Mutating a minibinder against a bacterial acyltransferase

The target was an acyltransferase from Gammaproteobacteria, or possibly one domain of it.

Target sequence: MEVRVDANVTLHPLNQGFANDLFTLTNSNRNFLREWLPWLDQVLTVDDTRHFIETAEKMAATGDAHSFAIVHLGTVCGVTGFNNINQPHHTGSIGYWLAQTHTGQGIATSAVRQLLNIGFTEYTLNRIEIRCALNNRRSRALPERLGFVYEGTLRQAEWLYDRFVDQALYALLKSDYRP

Starting binder: SFFSLFFNFKLVKEFFEKIEEELKKNGRLSEEIVEKLKKEIREEGRKKGAPDYMVQFLHREVDKFSPKN

Co-folded model of the target and the binder:
Amino acid sequence: MEVRVDANVTLHPLNQGFANDLFTLTNSNRNFLREWLPWLDQVLTVDDTRHFIETAEKMAATGDAHSFAIVHLGTVCGVTGFNNINQPHHTGSIGYWLAQTHTGQGIATSAVRQLLNIGFTEYTLNRIEIRCALNNRRSRALPERLGFVYEGTLRQAEWLYDRFVDQALYALLKSDYRP
Amino acid sequence: SFFSLFFNFKLVKEFFEKIEEELKKNGRLSEEIVEKLKKEIREEGRKKGAPDYMVQFLHREVDKFSPKN
Repeated sequence: MEVRVDANVTLHPLNQGFANDLFTLTNSNRNFLREWLPWLDQVLTVDDTRHFIETAEKMAATGDAHSFAIVHLGTVCGVTGFNNINQPHHTGSIGYWLAQTHTGQGIATSAVRQLLNIGFTEYTLNRIEIRCALNNRRSRALPERLGFVYEGTLRQAEWLYDRFVDQALYALLKSDYRP
Repeated sequence: SFFSLFFNFKLVKEFFEKIEEELKKNGRLSEEIVEKLKKEIREEGRKKGAPDYMVQFLHREVDKFSPKN
């Protein structure tokens, strides 16, 4: 089901109807996304995007992840969602990315704010995490704006093509959440 | 990084195809095939750096078609 974020932005559960638009968006933003996202070399054809969407659909059906297309004024502009839910421990991890031309407009922040509401209510989560590359200032600004608690630096926690990068760990508890 | 799920979606595709192929033959997975697939998931997951939650997800999907189900 579509989730209304604001007058201009909706979230749509990923499905195969998004395959062409999402691949085109990924491919046209490849160099921009590759700076901080390690998976761009895995998505070389629309078929790769179809397999990614199929995986997202399967994990959504079991409650292990929930991924959404971000649609701004009718155009797919990125992806957000719970990339992992640890159901026994009521913990979820949120990820997000936007096309370059849609950054800096509050779109990802507004989308993630809506996901916090869904995560703490519909998905019965107690703890929501965001991990960002330590030096990715744009990505880190989002959990900071939303009141996440910085819990630490995970040293060399991610291999990013040719180097190890540190990750900043942010968390928000249900008891901290103000809808 | 954003999604290790998205890093490993080809692993998921591989094993769902194997499950479907076996189900076409028999309607259910034999206990022997369940254990074989679970071992392969662990081995391929380790080779490809799949996170534990991905391996556990695939194990649960195989178990749905076990004769014990």

Nothing here was measured: every structure and every outcome is a prediction.

Predicted binding after F2L was about the same. In the binder's N-terminal loop, F2 had rested against the target's L37, G95 and Y96, with a backbone hydrogen bond to N83. Leucine only grazed Y96, and the binder's F7 lost touch with the target's W39. Those contacts were apparently dispensable, and the starting design remained the reference, the design to beat.

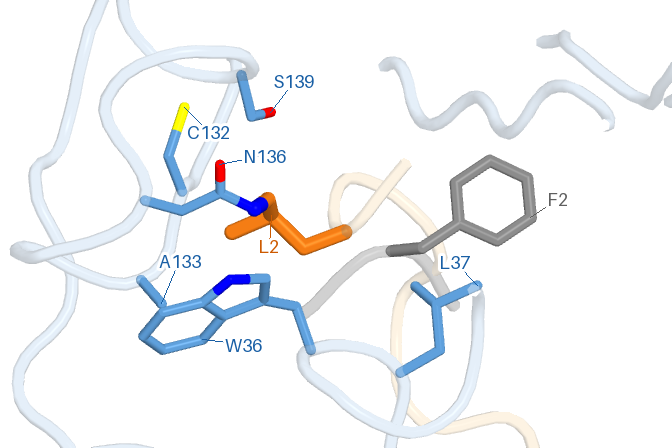
F2L near target L37, C132 and S139, with the old binder overlaid on the new pose, the old side chain gray, the new one orange and target residues blue. Here and below, any dashes link polar atoms that lie close in one sampled model; only those that persist from model to model count as bonds in the text.

The binder with F6M and F57W was predicted to outbind the reference. In helix 1, methionine kept position 6 against the target's W39 and F52. In helix 3, tryptophan stayed on the target's K58, M59 and D64 and added a hydrogen bond to T62, which a phenylalanine ring cannot donate. That bond may have helped, though neither mutation was tested alone. This mutant became the reference.

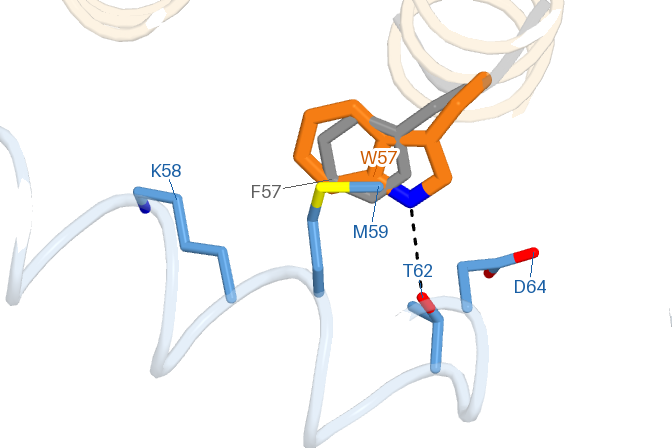
F57W beside target K58, M59, T62 and D64.

Modelled binding under Y53F was impaired. Without its hydroxyl, this helix 3 residue still met the target's N84 and also reached M59, so the contacts do not explain the loss. Tyrosine stayed.

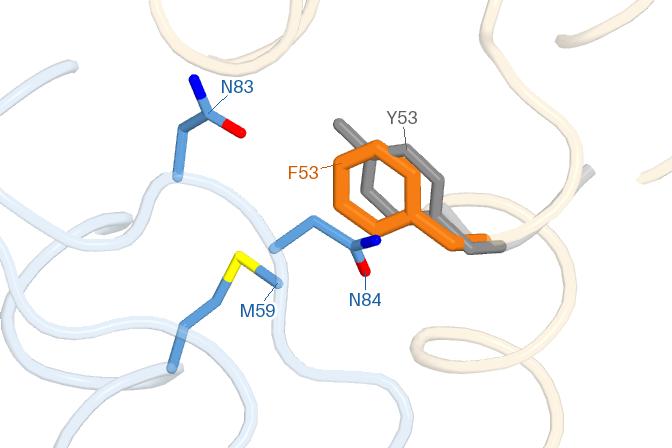
Y53F beside target M59, N83 and N84.

The predictions suggested that F3N with F9W was unfavorable to binding. In the reference, the binder's F3 lay against the target's V79, T80, N83 and G95 through W97. Asparagine left those strands, touching P38 and hydrogen bonding to E158. In helix 1, the bulkier W9 kept the target's D48, H51 and F52 but lost Q42, V43 and T55. The pose shifted, and the binder's K10 lost its salt bridge to the target's D48. Either mutation could have been responsible, and neither was kept.

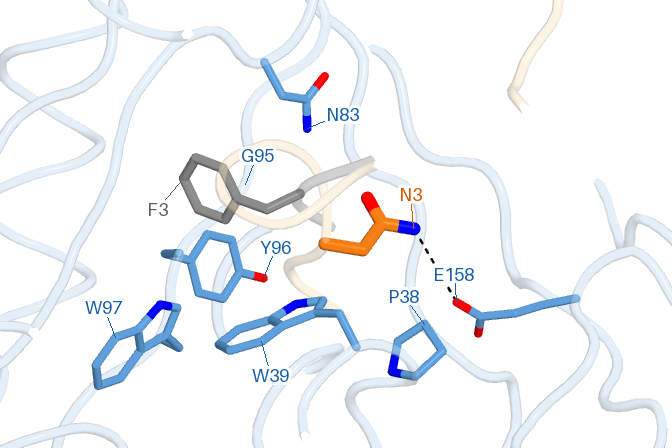
F3N among target P38, N83, G95, Y96 and E158.

With F9L and R60K, affinity was expected to fall sharply. F9 had sat among the target's Q42, V43, D48, H51, F52 and T55, while R60 in helix 3 formed a salt bridge with the target's D64. The mutant could not be placed reliably on the target, leaving no new contacts to interpret, and it was dropped.

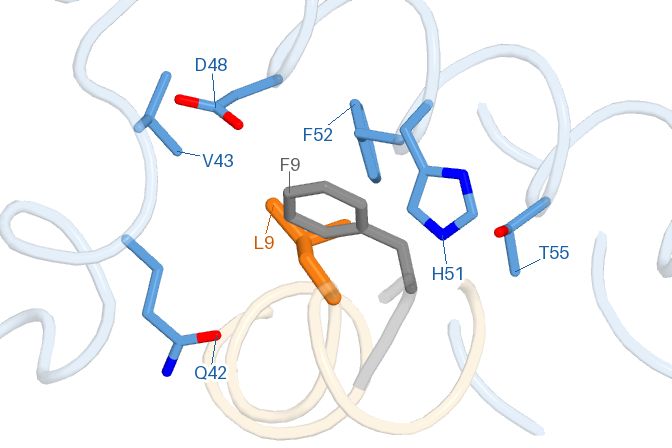
F9L with target Q42, V43, D48, H51, F52 and T55.

Modelled in complex with the target, the mutant carrying F3Y and L5E appeared to be a weaker binder. Y3 kept only V79 from the target's strand patch, now touching F52 and making a backbone hydrogen bond to W39. In helix 1, position 5 traded the target's F52 and A56 for N83. A charge may have been unwelcome on that nonpolar surface, but the two effects could not be separated. The reference stood.

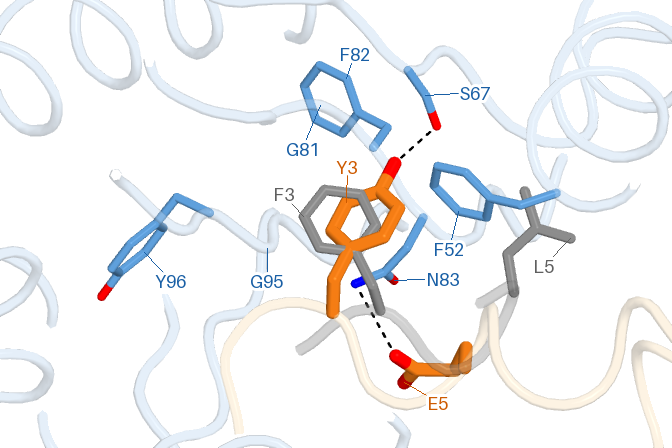
F3Y and L5E near target F52, S67, N83 and G95.

Computed binding after F9A was weaker. Of the ring's former partners on the target, alanine reached only H51 and F52. The pose moved, and the binder's F2 replaced F3 on the target's V79, N83 and G95. Phenylalanine was retained at position 9, where it probably helped seat helix 1.

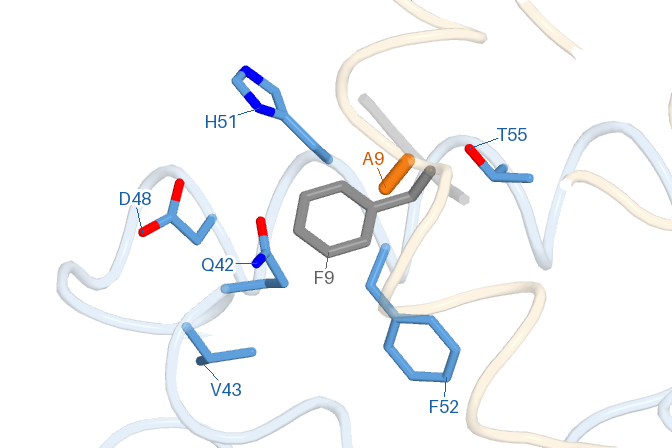
F9A facing target Q42, V43, D48, H51, F52 and T55.

The F7R mutant outbound the reference in the prediction. This helix 1 position had leaned on the target's W39, whereas arginine only brushed P38, W39 and Q42. Such light contacts do not explain the gain, although a flexible, charged side chain may suit this spot better than a hydrophobic ring. R7 was carried forward.

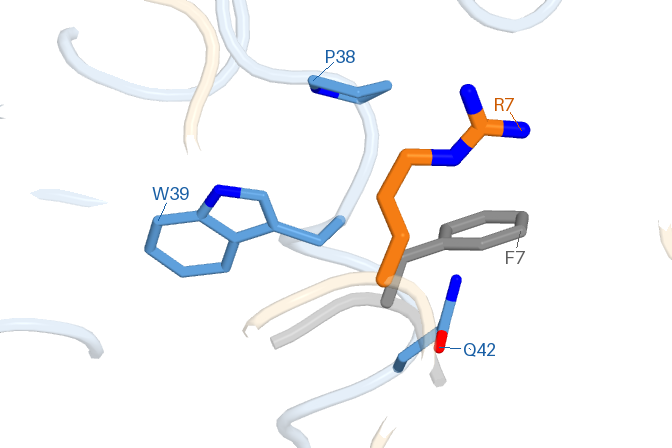
F7R beside target P38, W39 and Q42.

Under L5Y, predicted binding to the target suffered. Leucine had touched the target's F52 and A56, and tyrosine added T55, M59, N83 and a hydrogen bond to S67. The wider reach did not pay, perhaps because a large, partly polar side chain was costly to bury here. Leucine stayed.

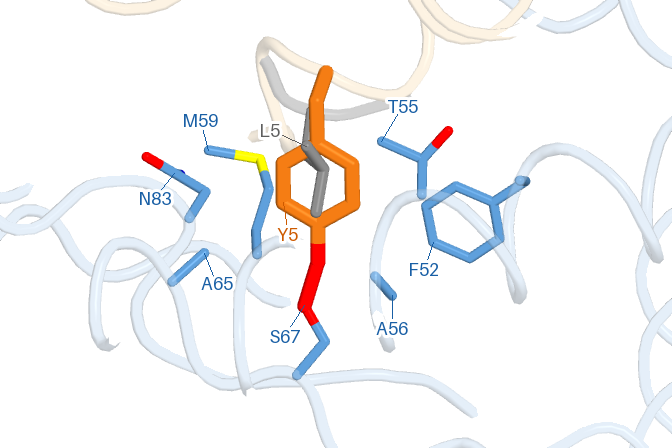
L5Y among target F52, T55, A56, M59, S67 and N83.

Placed in the reference, S1W and Y53S seemed to work against computed binding. The N-terminal serine had nestled against the target's Y96, hydrogen bonding through its backbone to Y96 and S139. Tryptophan lost those bonds and merely skimmed N83, G95 and R131. S53 hydrogen bonded to the target's N84 and touched N86, while the binder's M54 came off the target's M59. Either site could explain the decline, and both mutations were discarded.

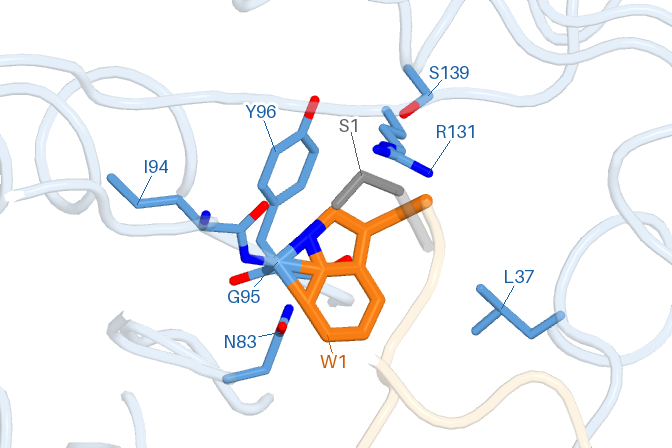
S1W near target N83, G95, Y96, R131 and S139.

With F2D and M6Y, affinity was predicted to increase. Y6 kept methionine's contacts with the target's W39 and F52, added V43 and W97, and hydrogen bonded to W97. Position 2 by now lay against the target's R131, and aspartate preserved the backbone hydrogen bond there, although it put a negative charge near the target's E158. The fuller fit of tyrosine was a plausible source of the gain, but it was not isolated. Both mutations entered the reference.

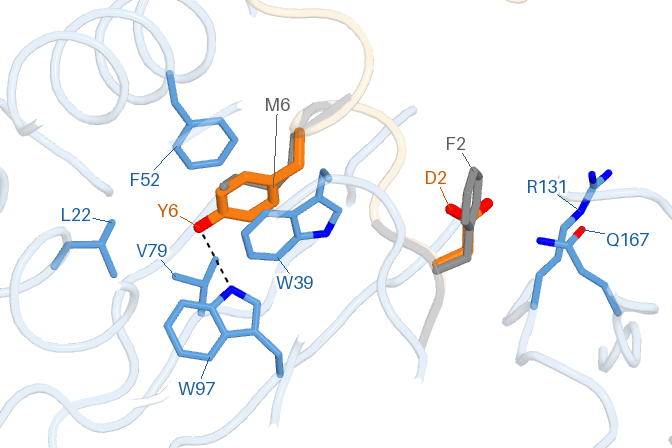
F2D and M6Y with target W39, F52, W97 and R131.

The F3G mutant, modelled on the target, looked like a weaker binder. Removing the ring gave up the target's V79, T80, N83 and G95 for a faint contact with W39, and the binder's L5 slipped off the target's T55. Lost packing and a floppier loop were both likely costs, and F3 was kept.

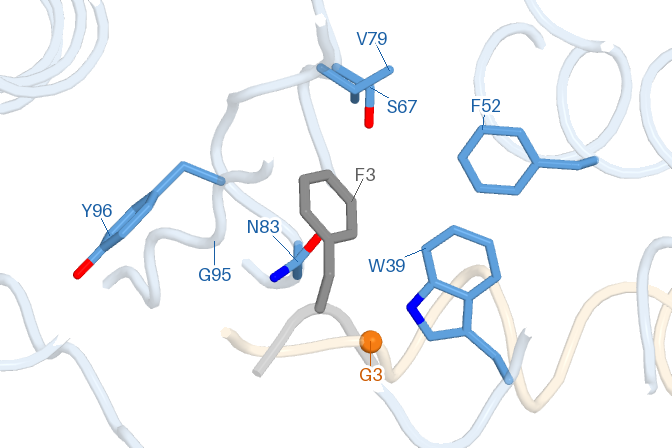
F3G near target W39, V79, N83 and G95.

Binding after Y6M and R7E was predicted to be weaker. Methionine held the target's W39 and F52 but lost V43 and W97, including the hydrogen bond. In this reference R7 formed a salt bridge with the target's E158, and glutamate put a like charge there instead. Both changes plausibly hurt, and neither was adopted.

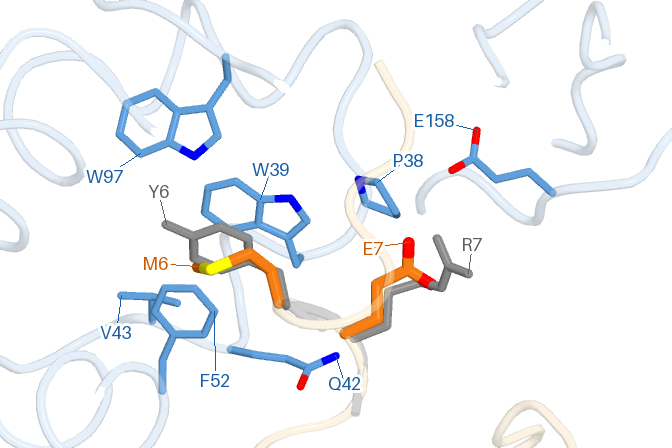
Y6M and R7E among target P38, W39, V43, F52, W97 and E158.

The binder with V12G and E61N fell far short of the reference in predicted binding. In helix 1, glycine nearly lost valine's contact with the target's T55, while in helix 3 asparagine met the target's T62 more closely than glutamate had. The binder's F9 gained a backbone hydrogen bond to the target's T55, and its F16 reached the target's E54 and T55. Glycine may have loosened the helix, but the contacts alone do not account for so large a drop. The pair was set aside.

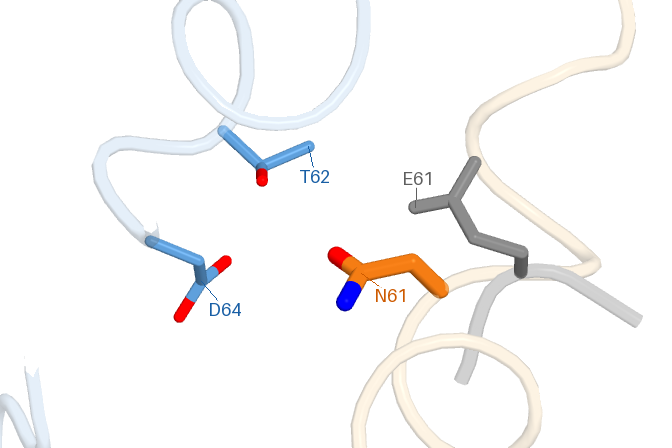
E61N beside target T62 and D64.

Computed binding under V12I was impaired. Isoleucine touched the target's T55 just as valine had, but the binder's M54 lost the target's M59. The extra bulk may have nudged how the helices sat, and valine stayed.

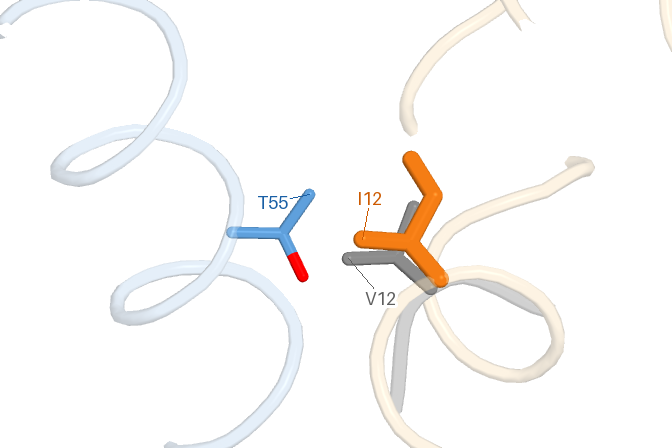
V12I against target T55.

In the model, S1Y with Y6I appeared highly unfavorable to binding. Y1 spread across the target's L37 and G95 through W97 and hydrogen bonded to the backbone of Y96 and W97, but the bonds made by serine's own backbone disappeared. I6 kept the target's W39, V43 and F52 but lost W97. The binder's F3 and F9 also lost the target's T80 and V43, respectively. The new contacts evidently did not make up for the old, and the reference was unchanged.

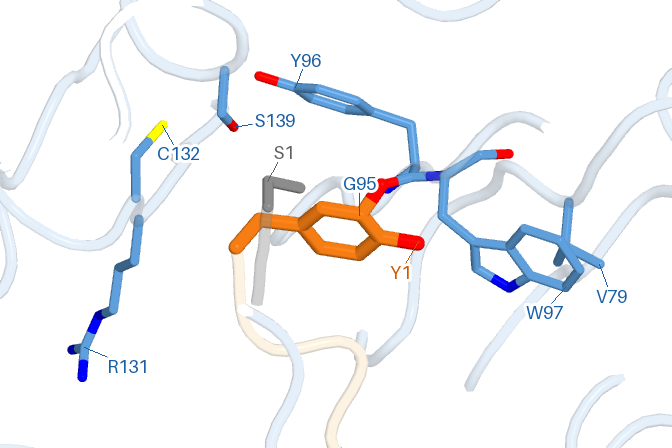
S1Y near target G95, Y96, W97 and S139.

Given Y6F and E14L, affinity was expected to decrease. F6 still touched the target's W39, F52 and W97 but lacked V43 and the hydrogen bond to W97. Position 14, in helix 1, had no lasting contact with the target before or after. This pointed to the tyrosine hydroxyl, though E14L could have acted through the binder's own fold. Neither was kept.

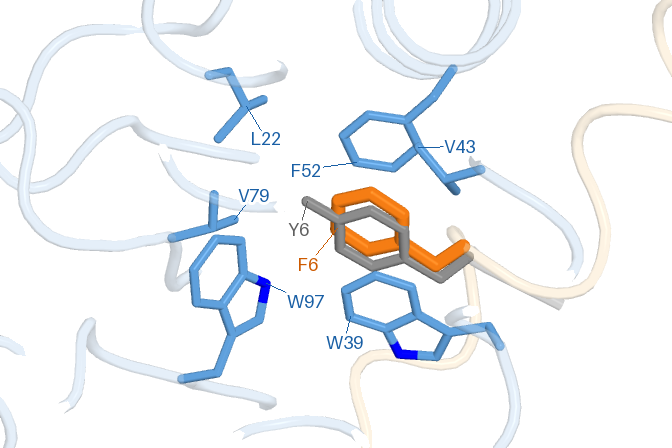
Y6F among target W39, V43, F52 and W97.

Modelled in the complex, the mutant with F3Y and R7K seemed to bind about as well as the reference. This time Y3 stayed on the target's V79, T80, N83 and G95 and added a hydrogen bond to S67, hinting that L5E had been the problem in the earlier pairing. K7 kept the target's P38 and the salt bridge to E158, and also touched W39. With no clear gain, the reference stood.

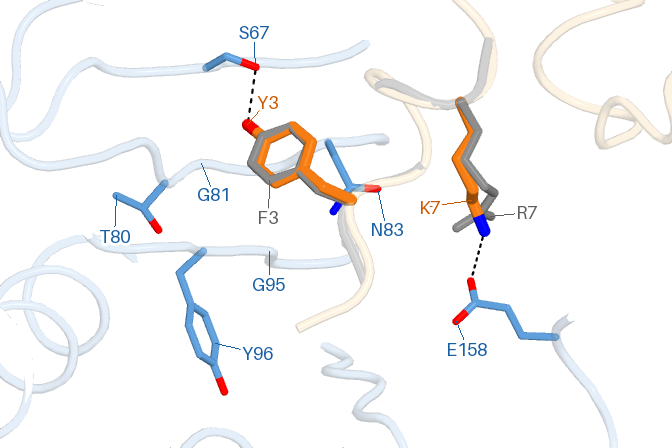
F3Y and R7K with target S67, T80, N83, G95 and E158.

The best design carried F2D, F6Y (by way of methionine), F7R and F57W. It was predicted to bind far better than the start, with a confidently modelled interface.

Final binder: SDFSLYRNFKLVKEFFEKIEEELKKNGRLSEEIVEKLKKEIREEGRKKGAPDYMVQWLHREVDKFSPKN

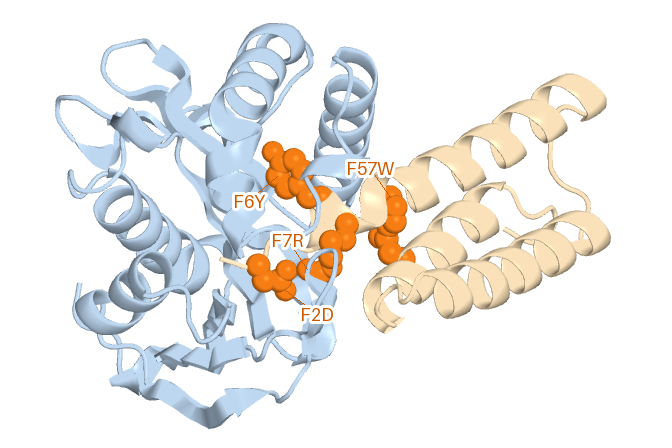
The final complex, with the target pale blue, the binder pale orange and side chains that differ from the start as orange spheres.

Against this target, the predictions favored an interface carried by the binder's N-terminal loop and helix 1. Position 3 did best with an aromatic ring on the target's strands around V79 and G95. Position 6 favored tyrosine, lying against the target's W39 and F52 and hydrogen bonding to W97, and position 9 favored phenylalanine beside the target's H51 and F52. Around these, the preferred designs had serine at 1, leucine at 5, valine at 12 and a positive charge at 7 near the target's E158, while position 2 was permissive and accepted aspartate. Helix 3 contributed Y53 on the target's N84 and W57 bonded to its T62, and the binder's K10 and R60 paired with the target's D48 and D64.

The predictions argued against removing the ring at 3 or 9, enlarging 5 or 12, and dropping the hydroxyl at 53. With less certainty, because the mutations came in pairs, they also disfavored a bulky residue at 1, an acid at 5 or 7, replacing tyrosine at 6, and glycine at 12.